# Side-chain substitutions in a nanobody against an AgmX/PglI domain

The target is an AgmX/PglI C-terminal domain-containing protein from Xanthomonadaceae, possibly just one domain of it.

Target: MTAFILLALQLATAPVSFEQAKVLADSYEASLSPSAKLALVKTQGGALGAAFEKCGSLAESPIKPFTVVAHVSEIGATDQTWLSGNSSLAQCVQRKLSTATFPANGGRSFYTSYEFTFEP

Starting nanobody: QVQLVETGGGLVQAGGSLRLSCAASGSTSGILAVGWFRQAPGKEREFVATILWFNSETYYADSVKGRFTISRDNGKNMVYLQMHSLKPEDTAIYYCAAKVFGHRVSLRDYDYWGQGTQVTVSS

Backbone model:
């Protein structure tokens, strides 16, 4: 019984790579109804705008693209993030996004991503 | 919920100058970028210039580099397109457009558009 509980907790907390987290985020986002996707995008837009307000002075020219993947807990709190990109801007944005909150998703955790590209 | 209003269009002779203005209102705190696009009769809308809100970095189409300058008035939510050395091929309706922060951020797709202002360059 104790070993089973420890194994279950260990599996639930097993390390997830950026690539695995991104796949989970893409899958979750693809499953959403149009209205749920709009709500998610609105929450992400607010969080990303707030992050750039604090981090924007770190931007270098040209601005390099980056992606942050987040895991959102059952209560709507961001509890883990992954970053693809290594600029000071990207790292600052990742740190700010790690405190973002979302509306509760019916008591279910989920993965989501923030993608930032510059292709004028 | 961003509203954009362009002003400053008109008729000008080739080699002349014109300054377009774009006033942004509404929920402007989430703006990432404001850009200018143009559409000539019978042609597709094309990118002209964009400015990033948070650091004022600018991007230009090759066809306007060195002739056009995009700028913003920090604190008034105004964006300007200063056009010099105008050519007949610059004749178009010019649109101001805003990109807001969201799930996926790309400077190719803009979320809000103004009504446009006509620029006519006579030879």
């Amino acid at each position: 019984m104790t070993a089973f509980i420890l194994l279950a907790l260990q599996l639930a907390t097993a390390p997830v790579s950026f690539e695995q987290a991104k796949v989970l985020a893409d899958s979750y986002e693809a499953s959403l109804s149009p209205s749920a996707k709009l709500a998610l995008v609105k929450t992400q837009g607010g969080a990303l705008g707030a992050a750039f307000e604090k981090c924007g002075s770190l931007a270098e020219s040209p601005i390099k693209p980056f992606t942050v993947v987040a895991h959102v807990s059952e209560i709507g709190a961001t509890d883990q993030t992954w970053l693809s990109g290594n600029s000071s801007l990207a790292q600052c944005v990742q740190r700010k996004l790690s405190t973002a909150t979302f509306p509760a998703n019916g008591g279910r955790s989920f993965y989501t991503s923030y993608e930032f590209t510059f292709e004028p | 919920q961003v509203q954009l209003v362009e002003t400053g269009g008109g008729l000008v002779q080739a080699g002349g100058s014109l300054r377009l203005s774009c006033a942004a209102s509404g929920s402007t705190s989430g703006i990432l970028a404001v850009g200018w696009f143009r559409q000539a009769p019978g042609k597709e809308r094309e990118f002209v210039a964009t400015i990033l809100w948070f650091n004022s970095e600018t991007y230009y189409a090759d066809s306007v580099k060195g002739r056009f300058t995009i700028s913003r008035d920090n604190g008034k939510n105004m964006v300007y397109l200063q056009m010099h050395s105008l050519k007949p091929e610059d004749t178009a309706i010019y649109y101001c457009a805003a990109k807001v922060f969201g799930h996926r951020v790309s400077l190719r797709d803009y979320d809000y558009w103004g009504q446009g202002t006509q620029v006519t360059v006579s030879s």

Residues are numbered sequentially along each chain, without an antibody numbering scheme. All structures here are predictions, and each outcome rests on a computed interface score, not a measurement.

The nanobody's CDR3 runs alongside a target strand, its His103 and Val105 making backbone hydrogen bonds with target Glu115 and Thr117. Binder Phe101 lies against a helix, and Arg104 and Arg108 form salt bridges with target Glu115 and Glu119. From CDR2, Phe54 meets target Phe52, Gly56, Ala59 and Ile63, while Leu52 and Tyr59 cover the target's terminal loop.

## H103L

Binder His103 hydrogen bonds to target Glu29, Gln44 and the Ser113 backbone, and touches Val41. With leucine, the score is essentially unchanged, and the starting design stays. Leu103 keeps the backbone bond to Glu115 and rests against Glu29, Lys37 and Val41, so nonpolar contact may offset the lost hydrogen bonds.

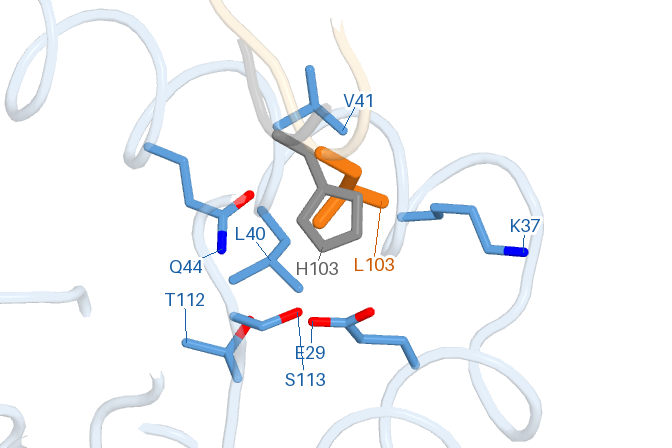
H103L near target Glu29, Lys37, Val41 and Gln44, with the old side chain gray, the new one orange and target residues blue. Here and below, any dashes link polar atoms that lie close in one sampled model; the text goes by what most predictions agree on, which may be fewer bonds.

## F101P and G102K

In CDR3, Phe101 covers target Gly45, Leu48, Gly49 and Phe52, while Gly102 grazes Val41, Gly45 and Leu48. The pair is computed to be strongly unfavorable, and no reliable pose emerges. Proline removes an aromatic ring and restricts the backbone, and lysine may crowd the helix. Either could be responsible.

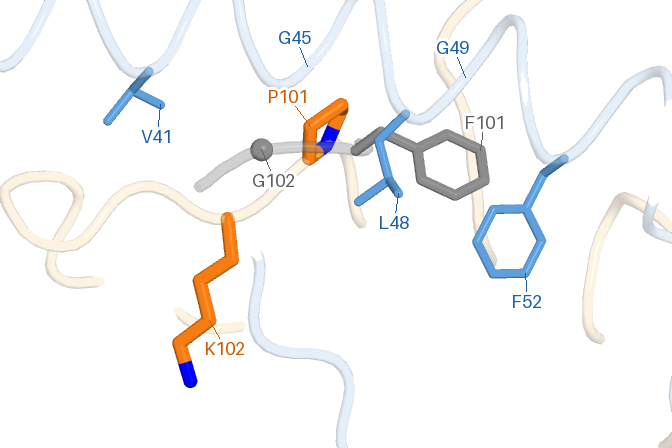
F101P and G102K laid onto the earlier design's pose, beside target Val41, Gly45, Leu48, Gly49 and Phe52.

## E57Q

Glu57 in CDR2 hydrogen bonds to target Ser61. The glutamine variant is superior by the score and becomes the best design so far. Gln57 touches Ser61 without that bond and reaches Ile63, which binder Phe54 releases. A neutral amide plausibly suits a loop bearing hydrophobic Ile63 and acidic Glu60 better than a negative charge does.

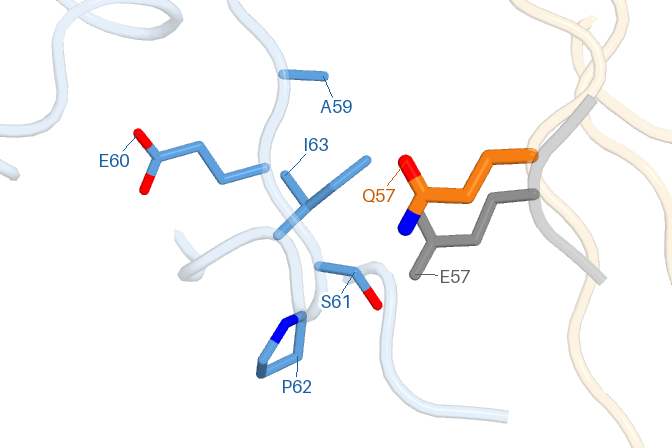
E57Q beside target Glu60, Ser61 and Ile63.

## Y59F

Tyr59 in CDR2 rests on target Pro120. Removing its hydroxyl is computed to be about neutral, so tyrosine stays. Phe59 keeps the proline contact, suggesting that the hydroxyl contributes little here.

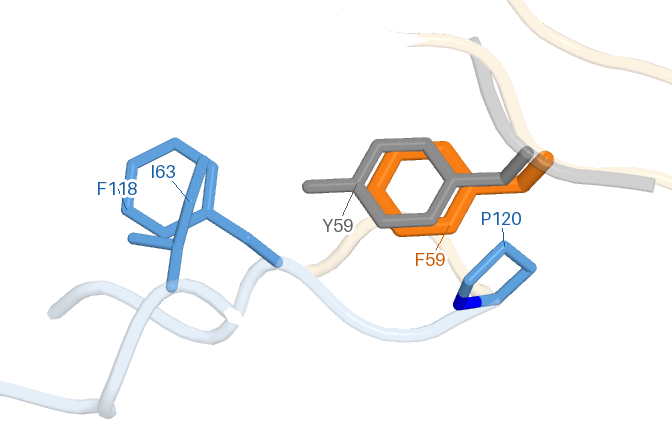
Y59F near target Ile63, Phe118 and Pro120.

## Y59R

The same tyrosine over target Pro120 now becomes arginine. This variant is inferior by the score. Arg59 only brushes Phe118 and Pro120, and binder Gln57 loses Ile63. A flexible, charged chain probably covers proline less well than a flat aromatic ring.

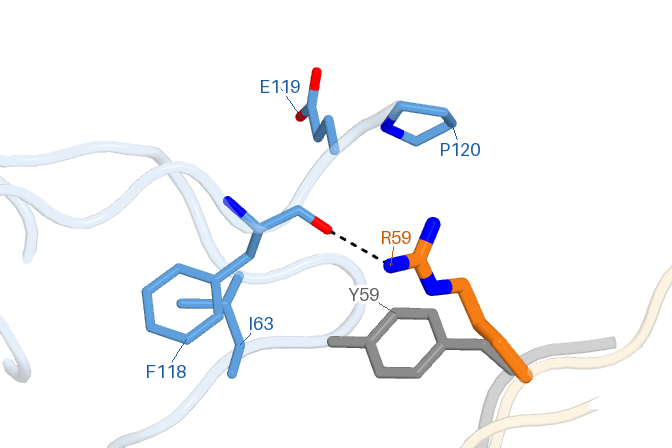
Y59R with target Ile63, Phe118, Glu119 and Pro120.

## R108L

In the best design so far, CDR3's Arg108 lies only loosely against target Glu119 and Pro120. Leucine is computed to be unfavorable. It sits more closely on both, and binder His103 and Arg104 gain polar contacts, so the contacts do not explain the result. Losing a positive charge near acidic Glu119 may matter.

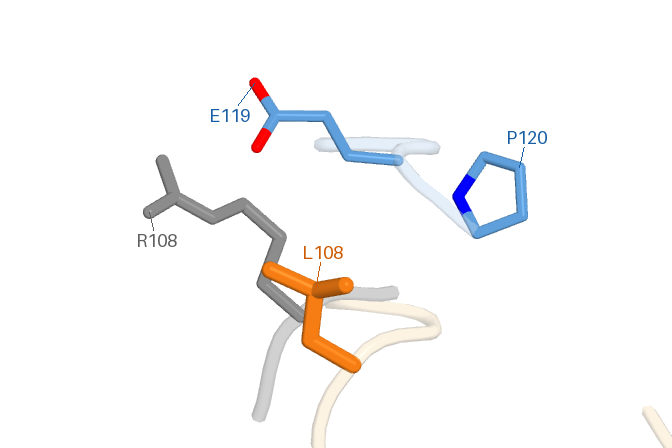
R108L beside target Glu119 and Pro120.

## H103L and V105T

Binder His103 now touches target Glu29, Val41 and Gln44. Val105 lies on Phe116 and pairs its backbone with Glu115 and Thr117. By the score, the double variant is far superior, and both substitutions are carried forward.

Leu103 contacts Glu29, Lys37, Leu40 and Val41, while Thr105 repeats valine's contacts. Threonine is branched like valine and suits a strand, but its hydroxyl may fit a partly exposed edge better. H103L alone was neutral in the starting design, yet V105T is never tested alone, so the gain belongs to the pair.

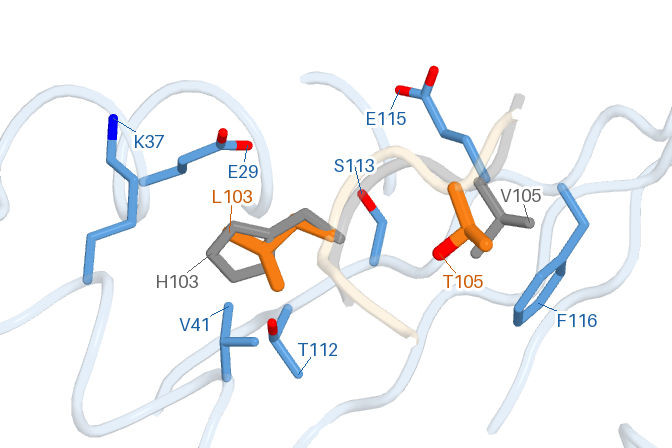
H103L and V105T with target Glu29, Lys37, Val41, Glu115 and Phe116.

## N55R

Asn55 in CDR2 sits against target Gly56, at the end of a helix. Arginine proves far inferior by the score. It touches Ala59 and hydrogen bonds to its backbone, while binder Gln57 loses Ile63. The long side chain may disturb how CDR2 settles, at a cost that one new bond does not repay.

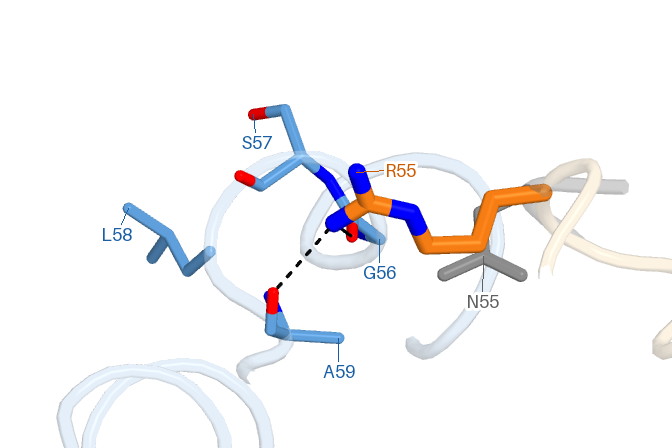
N55R beside target Gly56, Ser57, Leu58 and Ala59.

## G30Q and F54Y

Gly30 in CDR1 just reaches target Gly45, and Phe54 in CDR2 lies on Phe52 and Gly56. Together, the substitutions are computed to be very unfavorable, leaving the binder's placement uncertain. Glutamine may crowd the helix, or tyrosine may bury a hydroxyl on a nonpolar surface; this variant cannot separate the two.

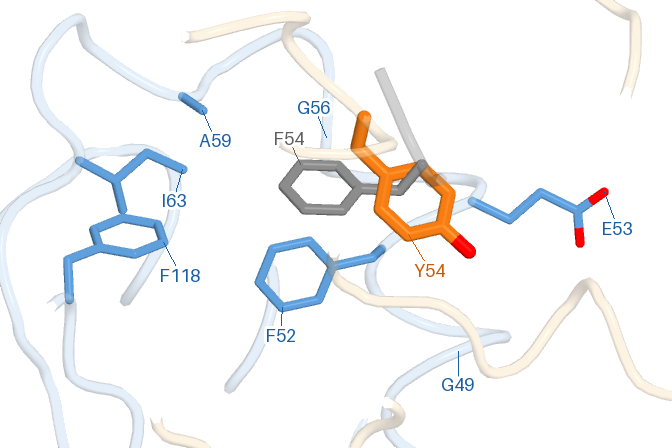
F54Y near target Phe52, Gly56, Ile63 and Phe118.

## Y59H

Histidine next replaces the binder tyrosine resting on target Pro120. The result is far inferior by the score. His59 still touches Pro120 and binder Phe54 regains Ile63, but framework Phe47 loses its Pro120 contact. Taken with phenylalanine and arginine, this suggests that the position prefers a six-membered aromatic ring to a smaller polar ring or a charged chain.

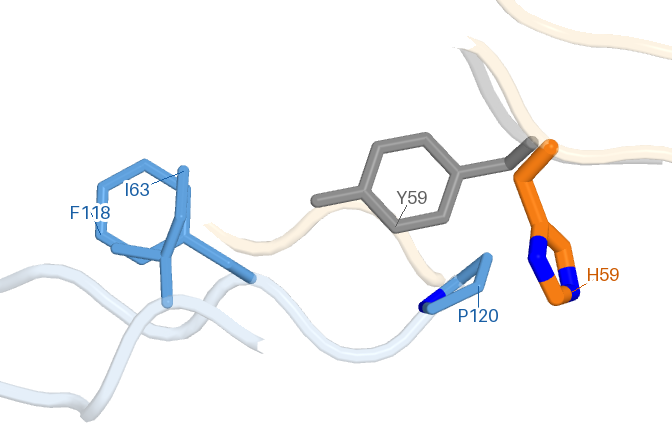
Y59H near target Ile63, Phe118 and Pro120.

## F54W and N55S

Binder Phe54 and Asn55 both meet target Gly56, and Phe54 also meets Phe52. This pair is computed to be strongly unfavorable. Trp54 adds Ile63 and binder Gln57 gains a hydrogen bond to the Glu60 backbone, but Ser55 hardly reaches Gly56. The larger ring may fit awkwardly, or the loop may depend on asparagine, whose replacement by arginine also loosened the Gly56 contact.

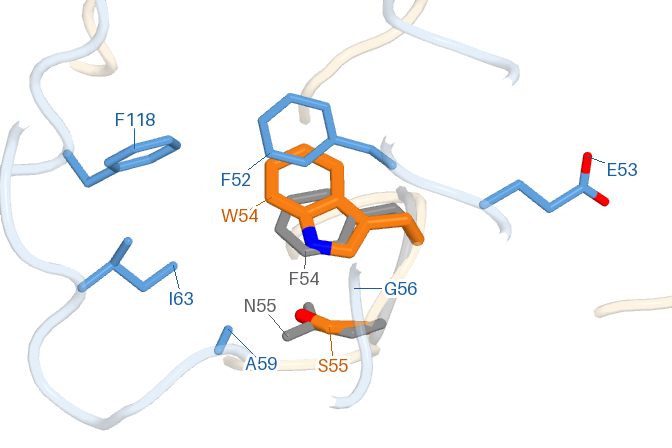
F54W and N55S with target Phe52, Gly56, Ala59 and Ile63.

## L32I

Leu32 in CDR1 contacts target Phe118. Its isomer isoleucine is inferior by the score. The contact persists, binder Leu52 joins it, and Leu107 gains a backbone bond to Thr117, so the contacts offer no clear explanation. Branching next to the backbone may suit this position poorly.

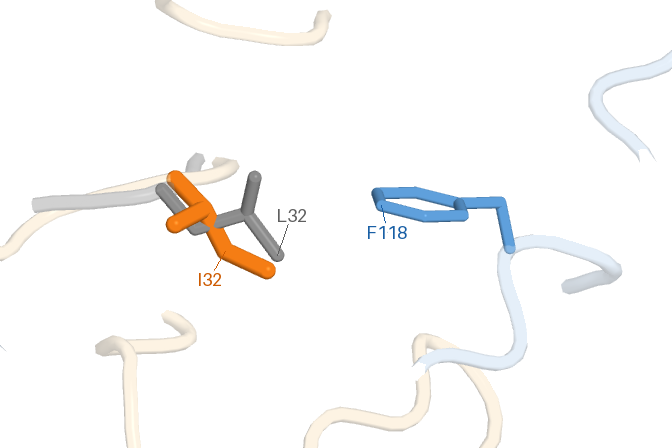
L32I beside target Phe118.

## T105S

Binder Thr105 lies on target Phe116 and bonds through its backbone to Glu115 and Thr117. Serine leaves the score about level, and threonine stays. Ser105 keeps all these contacts, although binder Leu32 slips off Phe118. Threonine's methyl group, and thus its branching, appears dispensable.

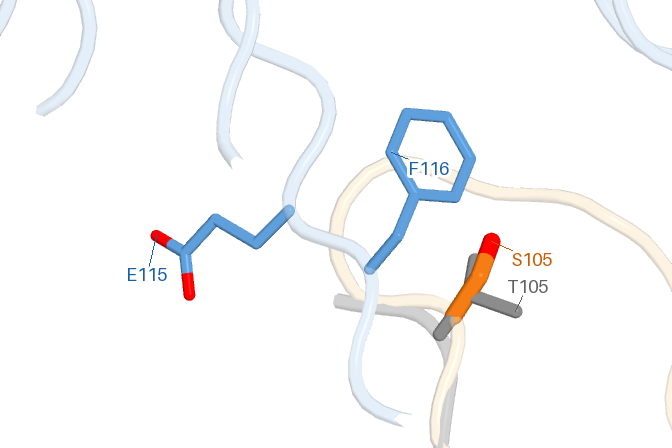
T105S beside target Glu115 and Phe116.

## L32F

Binder Leu32, against target Phe118, now becomes phenylalanine. The substitution is computed to be favorable and joins the best design so far. Phe32 has the same partner, but probably offers it a broader, aromatic surface. Like leucine, and unlike isoleucine, it has no branch next to the backbone.

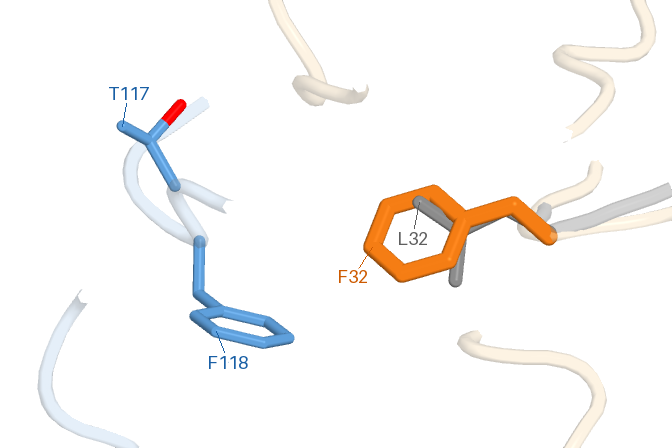
L32F beside target Thr117 and Phe118.

## G30R and G102M

Binder Gly30 skims target Gly45, and Gly102 skims Val41, Leu48 and Tyr114. The variant is far inferior by the score. Arg30 makes only glancing contact with Lys42, Gly45 and Gly46, as does Met102 with Phe116. Binder Phe32 gains Phe116, but Phe54 and Tyr59 lose contacts with Phe118, and Gln57 loses Ile63. Added bulk at either glycine may shift the binder, and Arg30 also brings like charge near Lys42.

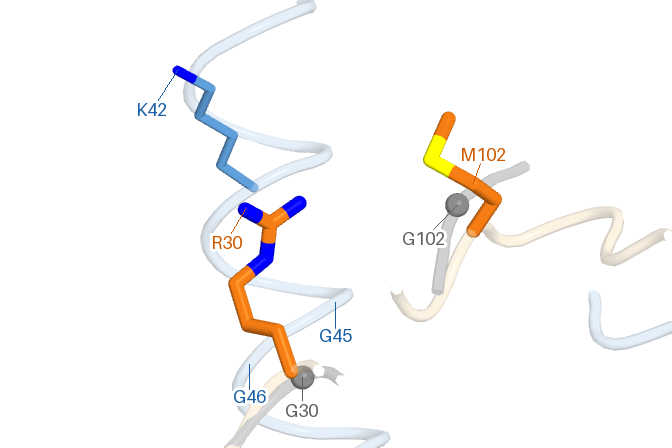
G30R and G102M near target Lys42, Gly45 and Gly46, with the old binder laid onto the new pose.

## L107G

Leu107 in CDR3 spans target Phe118, Glu119 and Pro120. Glycine is computed to be strongly unfavorable. Gly107 makes backbone hydrogen bonds with Thr117 and Glu119, and binder Phe32, Leu52 and Tyr59 find new packing. However, Phe54 leaves Phe118, Tyr59 loses its bond to that residue's backbone, and Gln57 leaves Ile63. Removing leucine likely opens a hydrophobic gap that the rearrangement cannot fill.

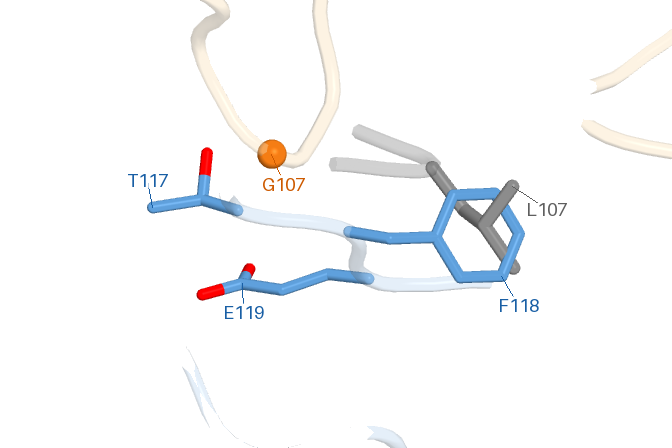
L107G beside target Thr117, Phe118 and Glu119, with the old binder laid onto the new pose.

## The resulting design

The best design overall carries L32F, E57Q, H103L and V105T. It is far superior to the start by the score, and its interface is predicted with confidence.

Final nanobody: QVQLVETGGGLVQAGGSLRLSCAASGSTSGIFAVGWFRQAPGKEREFVATILWFNSQTYYADSVKGRFTISRDNGKNMVYLQMHSLKPEDTAIYYCAAKVFGLRTSLRDYDYWGQGTQVTVSS

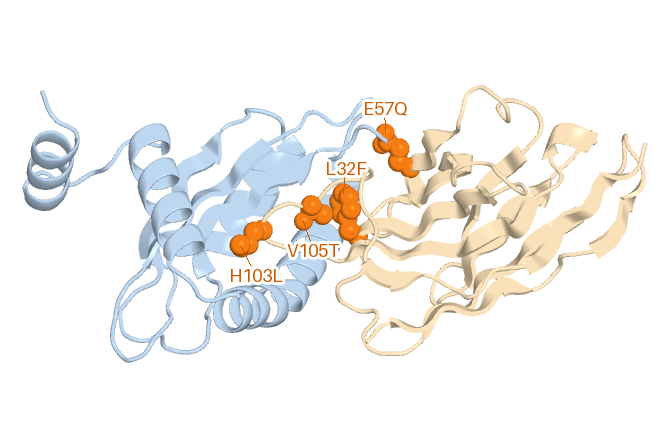
The final complex, with the target pale blue, the binder pale orange and side chains that differ from the start as orange spheres.

## What this target wants from a binder

The predictions favor a CDR3 that pairs its backbone with target Glu115 and Thr117, flanked by hydrophobic side chains. Binder Phe101 and Phe54 cover the helix around target Phe52, though neither is tested alone. Around target Phe118 and Pro120, the preferred binder residues are phenylalanine at 32, leucine at 107, and tyrosine or phenylalanine at 59.

Elsewhere on the binder, the predictions favor neutral glutamine at 57, asparagine at 55, and leucine at 103 combined with threonine or serine at 105. Arg108 is worth keeping near target Glu119, and the untested Arg104 retains its salt bridge to Glu115.

They disfavor isoleucine at 32, arginine at 55, arginine or histidine at 59, glycine at 107 and leucine at 108. Enlarging Gly30 or Gly102 and replacing Phe54 or Phe101 also look risky, although that evidence comes only from paired substitutions. Extra contacts alone do not guarantee better predicted binding, since several variants gain them and still score lower.